The target is an endonuclease from Chromatiales, possibly a single domain of it.

Target sequence: MDLSSCGLGAFAGNTRAERVEAEHVFPAAQFGNFRLCWREPERFEECTKSNGKTVSGRACCERVDPVFEAAHNDLHNLYPSVGQVNGQRSDYNWGMVSSRDAETFGDCGIRIDASIRRVQPPEAVRGDIARTMLYMRDTYGFRLSSQDTQLYTAWNNQDPPDAWEIERNRRIKAIQGVGNRYVEDYKRL

Starting binder sequence: MKLFLKYIKPLPDGFDGDNTLYIILVAKFYDDDGDLNSFILVIRFKKNDNGDYDFVSATLSDDDDDF

Every structure and binding effect described here was computed, not measured.

The first candidate gave the binder valine in place of Pro12, proline in place of Leu36 and asparagine in place of Phe67. Predicted affinity fell sharply, and no reliable complex emerged. Only Leu36 had held steady contacts, packing on target Arg63 and hydrogen-bonding to it through the backbone. Proline lacks an amide hydrogen and may have disrupted that strand.

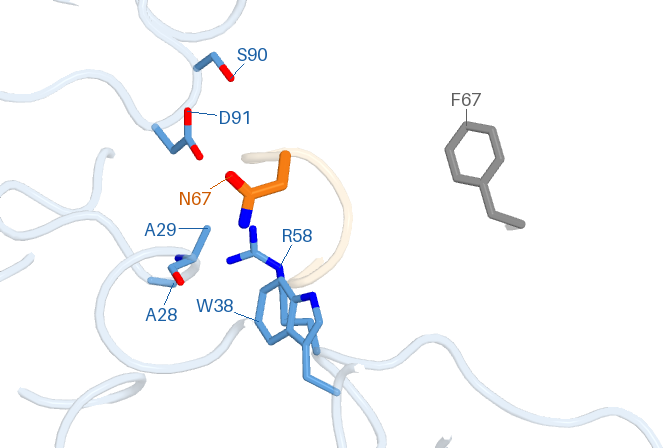
Asparagine (orange) in place of Phe67 (gray), near target Trp38, Arg58 and Ser90 (blue). In every panel, a dashed line is a polar contact in that particular model; the discussion ignores those that don't recur across predictions.

Next came serine in place of Tyr7, lysine in place of Ile8, aspartate in place of Phe15 and glutamine in place of Ser61. Predicted binding was much weaker, with the binder's placement uncertain. Ile8 had packed on target Leu75 and Ile172, and Phe15 on target Trp164, nonpolar surfaces that probably suited charges poorly.

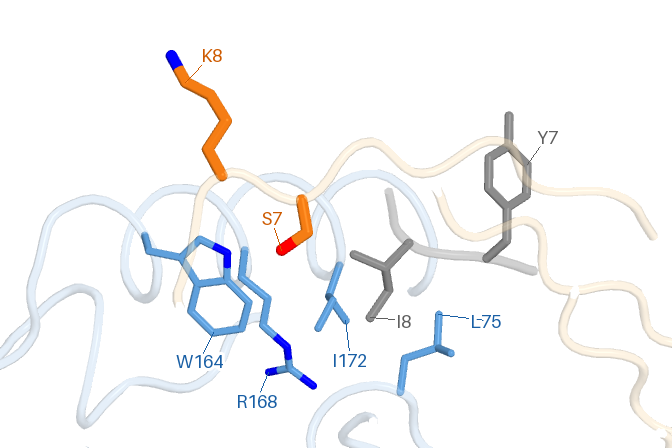
Lysine in place of Ile8 and serine in place of Tyr7, with target Leu75 and Ile172.

With glutamate in place of Pro10, isoleucine in place of Leu11, leucine in place of Ile24 and tyrosine in place of Asp65, predicted affinity was lower. Leu11 had rested on target Trp164, and Ile24 on target Leu78 and Tyr79. Altered branching might have spoiled these fits, but the model was too uncertain to tell.

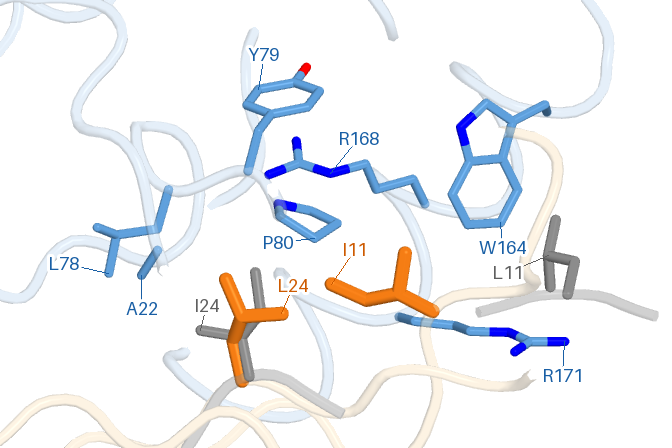
Leucine in place of Ile24 and isoleucine in place of Leu11, with target Leu78, Tyr79 and Trp164.

A candidate with asparagine in place of Lys6, isoleucine in place of both Val42 and Thr59, and valine in place of Asp62 was predicted to bind far more weakly. It found no dependable orientation. Lys6 had hydrogen-bonded to target Asn73 and Gln176 while lying along Leu75 and Ile175, a span probably beyond the shorter asparagine.

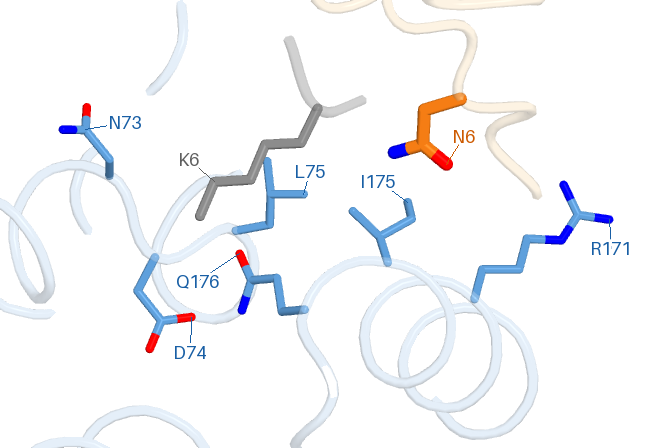
Asparagine in place of Lys6, with target Asn73, Ile175 and Gln176.

Leucine in place of both Tyr7 and Val42, histidine in place of Tyr22 and glutamate in place of Asp35 lowered predicted affinity. Position 22 lost its packing on target Val20, and position 42 exchanged target Ala22 for Pro80. Glu35 gained a salt bridge to target Arg63 but loosened its hold on Ser50. The losses apparently outweighed the gains.

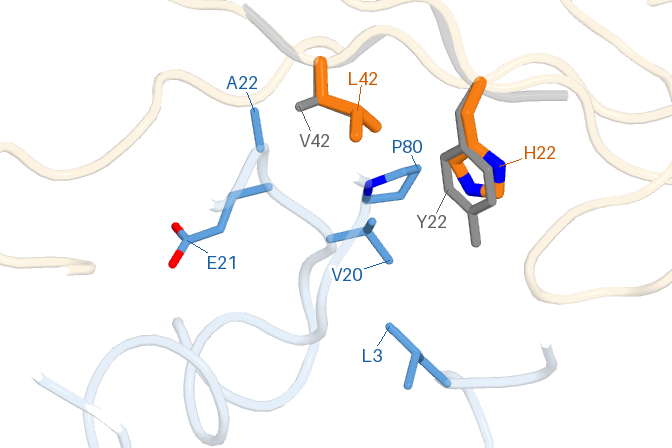
Leucine in place of Val42 and histidine in place of Tyr22, with target Val20, Ala22 and Pro80.

When the binder received isoleucine in place of Gly14 and asparagine in place of both Ser38 and Phe67, predicted affinity rose greatly. Asn38 kept serine's hydrogen bond to target Glu62 and added one to Asn73, plausibly because an amide reaches farther. Asn67 bonded to the backbone of target His24 and Ala28, where phenylalanine had made no steady contact, while Ile14 only grazed target Trp164. The binder also shifted: Tyr7 now bonded to target Glu69 and Asn73, and Lys9 replaced Lys6 at the target's Asn73 backbone. No single substitution could be credited, but all three were kept in what became the current lead.

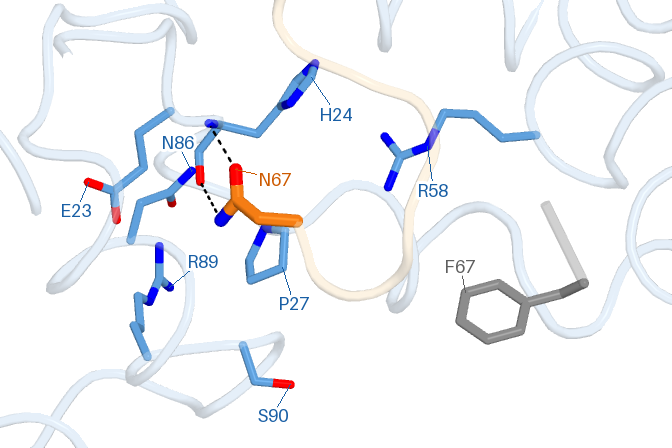
Asparagine in place of Phe67, with target Glu23, His24 and Arg58.

The following candidate carried leucine in place of Phe15, isoleucine in place of Val26, proline in place of Asp35 and lysine in place of Leu36. Its predicted binding was weaker than the current lead's. Ile26 packed more widely and Lys36 retained target Arg63, but Pro35 gave up aspartate's hydrogen bonds to target Ser50, a likely cost.

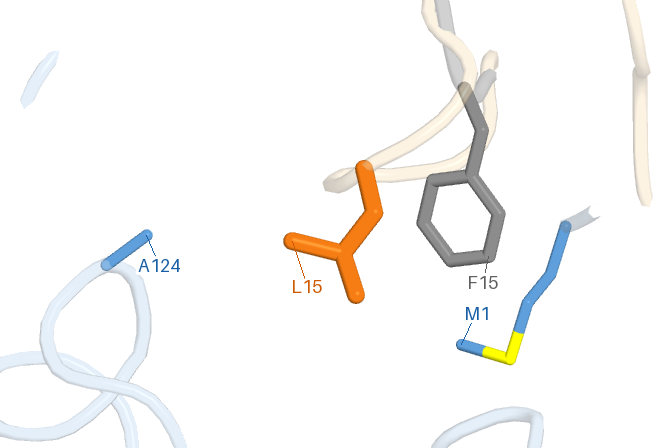
Leucine in place of Phe15, with target Met1 and Ala124.

Tyrosine in place of Val26, phenylalanine in place of both Ser61 and Asp66, and glutamate in place of Asp63 sent predicted affinity far lower. No trustworthy arrangement was found. Val26 had sat against target Asn73 and Ser61 had bonded to the backbone of target Ala22, so rings may have crowded both sites.

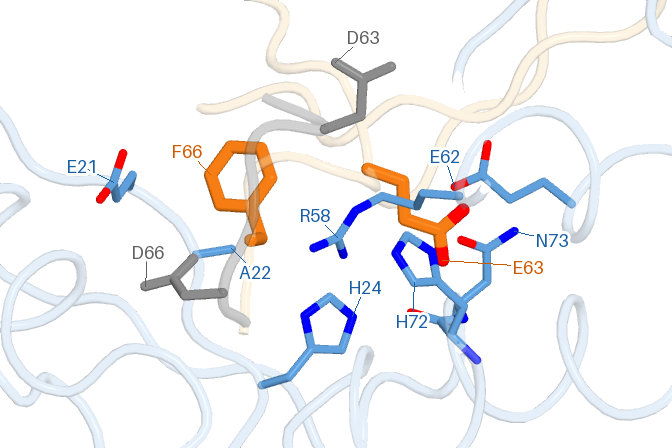
Phenylalanine in place of Asp66 and glutamate in place of Asp63, with target Arg58 and Glu62.

Valine in place of Pro12 was then tried alone, and predicted affinity fell steeply. The backbone hydrogen bond from this position to target Arg171 disappeared, and the binder moved. Proline's rigid ring probably held the chain in a useful shape, which may also have mattered in the first candidate.

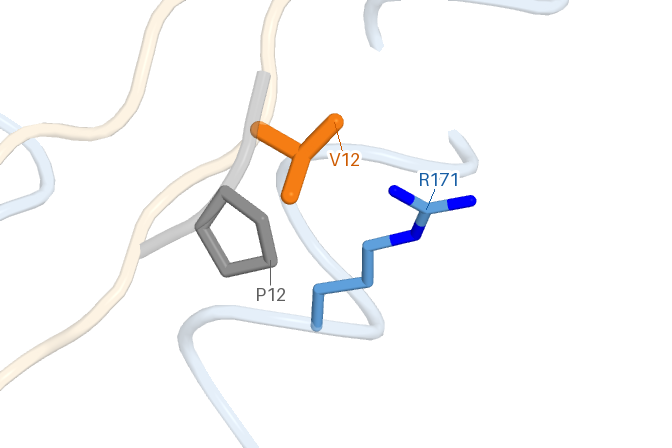
Valine in place of Pro12, with target Arg171.

With leucine in place of Tyr7, alanine in place of Leu36, threonine in place of Asp63 and glycine in place of Asp66, predicted binding was much weaker. Leucine could not reproduce tyrosine's hydrogen bonds to target Glu69 and Asn73. Alanine kept the backbone bond to target Arg63 but seemed too small to pack there.

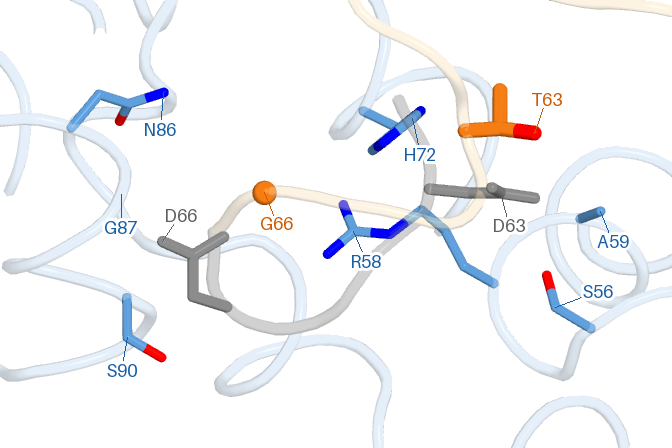
Threonine in place of Asp63 and glycine in place of Asp66, with target Arg58 and His72.

Isoleucine in place of Pro10, on its own, lowered predicted affinity. Proline had only brushed target Ile175, whereas isoleucine packed on target Pro80 and Trp164. The binder shifted, however, trading hydrogen bonds from Tyr7 and Lys9 for ones from Lys6. These contacts did not clearly explain the decline.

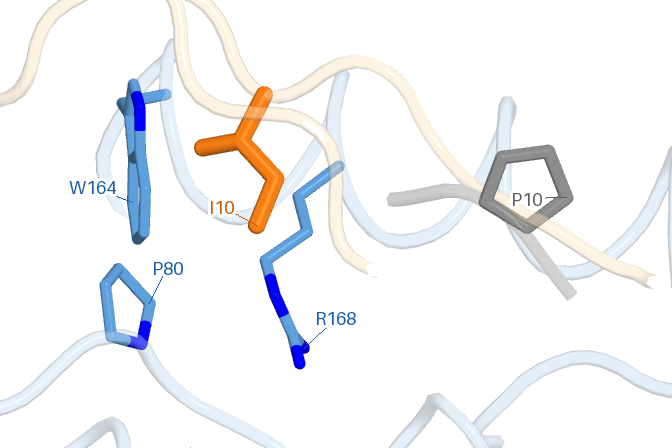
Isoleucine in place of Pro10, with target Pro80 and Trp164.

Another candidate had arginine in place of both Lys9 and Lys28, aspartate in place of Leu11 and alanine in place of Asp66. It was predicted to bind much more weakly. Asp11 abandoned the target's hydrophobic Leu75, Ile172 and Ile175. Arg9 lost lysine's hydrogen bonds and approached the like-charged target Arg171, while Arg28 lacked the salt bridge to target Glu69. Each could have contributed.

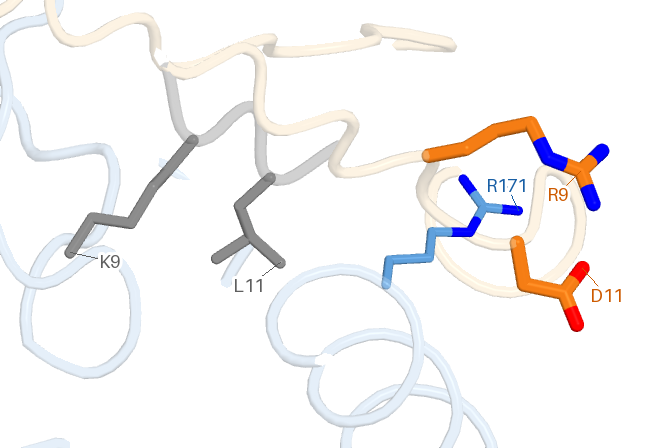
Arginine in place of Lys9 and aspartate in place of Leu11, with target Arg171.

Predicted affinity rose with valine in place of Thr59. Exchanging a hydroxyl for a methyl preserved packing on target Arg19 and Val20 and added Glu21, suggesting that a small nonpolar group suited this spot. The binder shifted too, with Lys6 bonding to target Asn73 instead of Tyr7 and Lys9. This candidate became the current lead.

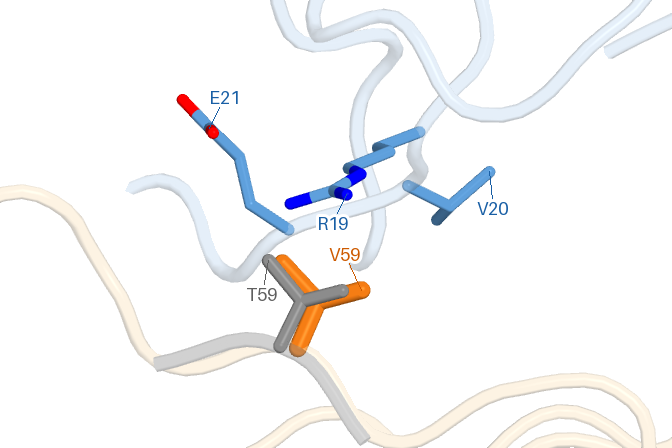
Valine in place of Thr59, with target Arg19, Val20 and Glu21.

Tryptophan in place of Lys6, asparagine in place of Asp63 and leucine in place of Asp64 gave far lower predicted affinity and no credible binding mode. A bulky ring may not have fitted where lysine bridged target Asn73 and Gln176, and neutral asparagine could not retain Asp63's salt bridge to target Arg58.

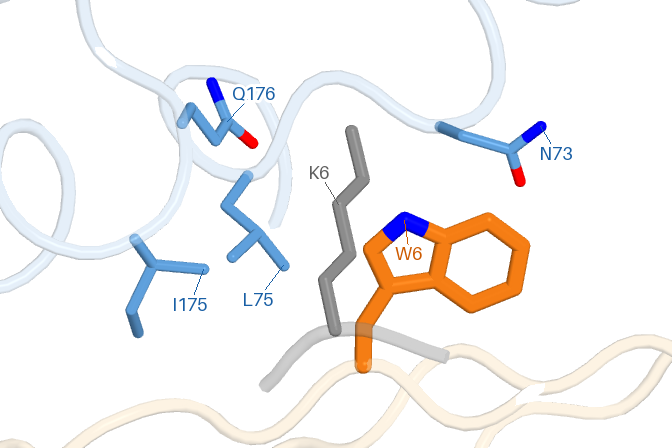
Tryptophan in place of Lys6, with target Asn73, Leu75 and Gln176.

With phenylalanine in place of Met1, methionine in place of Phe15 and arginine in place of Asn67, the binder was predicted to bind more weakly. Met15 lost the ring's packing on target Met1, Pro122 and Val125. Arg67 formed a salt bridge to target Glu21 but lay near the positive target Arg16, possibly offsetting that gain.

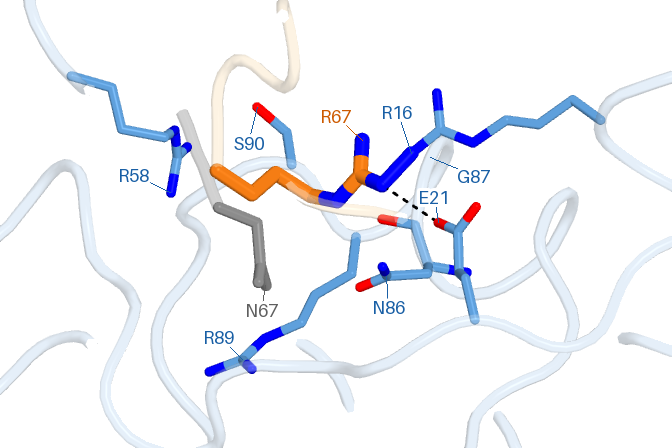
Arginine in place of Asn67, with target Arg16, Glu21 and Asn86.

Isoleucine in place of Pro10, leucine in place of Asp13 and serine in place of both Asp63 and Asp66 raised predicted affinity. Asp13 had bonded to the backbone of target Met1, whereas leucine packed on target Pro80, Trp164 and Arg168, a plausible hydrophobic gain. Ile10, unfavorable alone earlier, made little contact. Position 63 lost its salt bridge to target Arg58, but position 66 no longer faced the like-charged target Asp91. Tyr7 and Lys9 regained their hydrogen bonds, and all four substitutions entered the current lead.

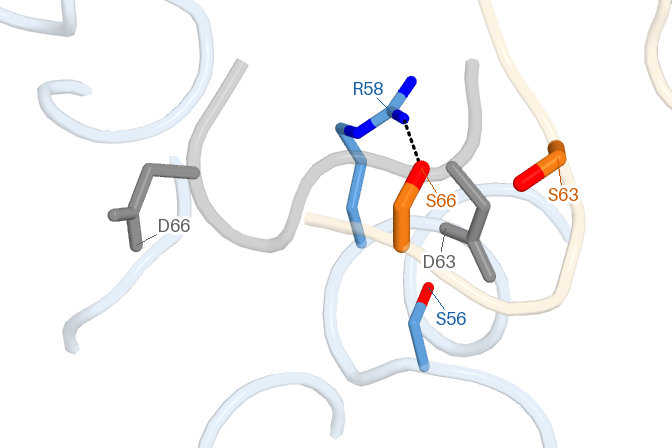
Serine in place of Asp63 and Asp66, with target Ser56 and Arg58.

A candidate with histidine in place of Tyr7, phenylalanine in place of both Leu11 and Val26, and glutamate in place of Ile24 showed much weaker predicted binding. It could not be positioned reliably. Glutamate probably brought a charge against target Leu78 and Tyr79, and the larger rings may have overfilled their sites.

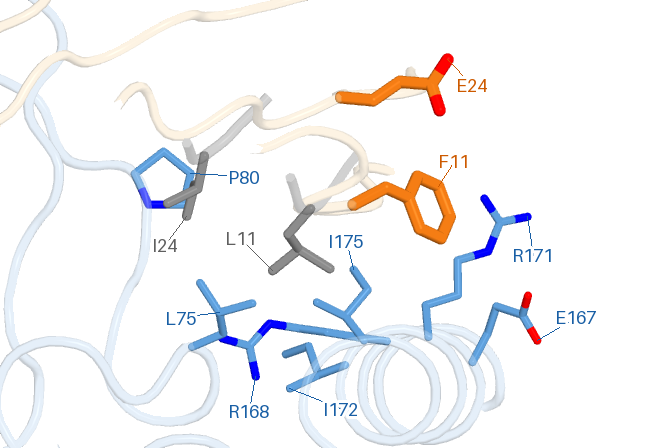
Phenylalanine in place of Leu11 and glutamate in place of Ile24, with target Leu75, Pro80 and Ile172.

The best design overall therefore carried Ile10, Leu13, Ile14, Asn38, Val59, Ser63, Ser66 and Asn67. It was predicted to bind far more tightly than the starting binder, through a confidently modelled interface.

Final binder sequence: MKLFLKYIKILPLIFDGDNTLYIILVAKFYDDDGDLNNFILVIRFKKNDNGDYDFVSAVLSDSDDSN

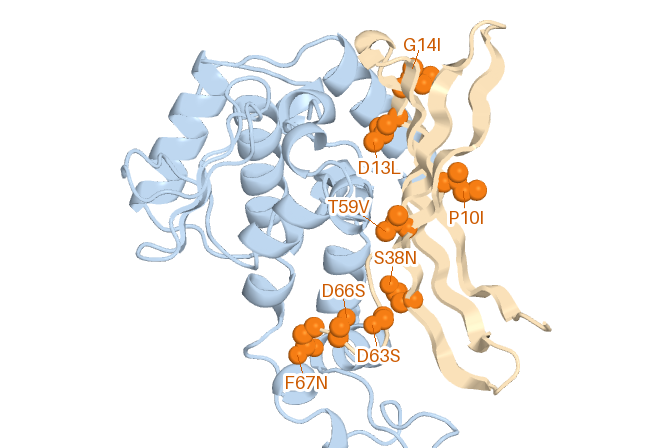
The final complex, with the target pale blue, the binder pale orange and substituted side chains as orange spheres.

The predictions favored hydrophobic side chains across much of this target: binder Leu11 on target Leu75, Ile172 and Ile175; binder Leu13 and Phe15 on target Pro80 and Trp164; binder Ile24 and Ile40 on target Leu78; and binder Tyr22, Val42 and Val59 around target Val20. Polar partners were favored alongside, with binder Tyr7, Lys9 and Asn38 bonding to target Asn73, binder Lys28 pairing with target Glu69, and binder Asp35 and Ser61 bonding to target Ser50 and Ala22. Binder Pro12 and Leu36 supplied backbone bonds to target Arg171 and Arg63.

The predictions argued against charges on the nonpolar patches, rings at binder positions 26 and 61, proline at 35 or 36, and positive charges beside target Arg16 or Arg171, although these all came from grouped substitutions. The clearest single lessons were to keep proline at binder position 12 and to prefer valine to threonine at 59.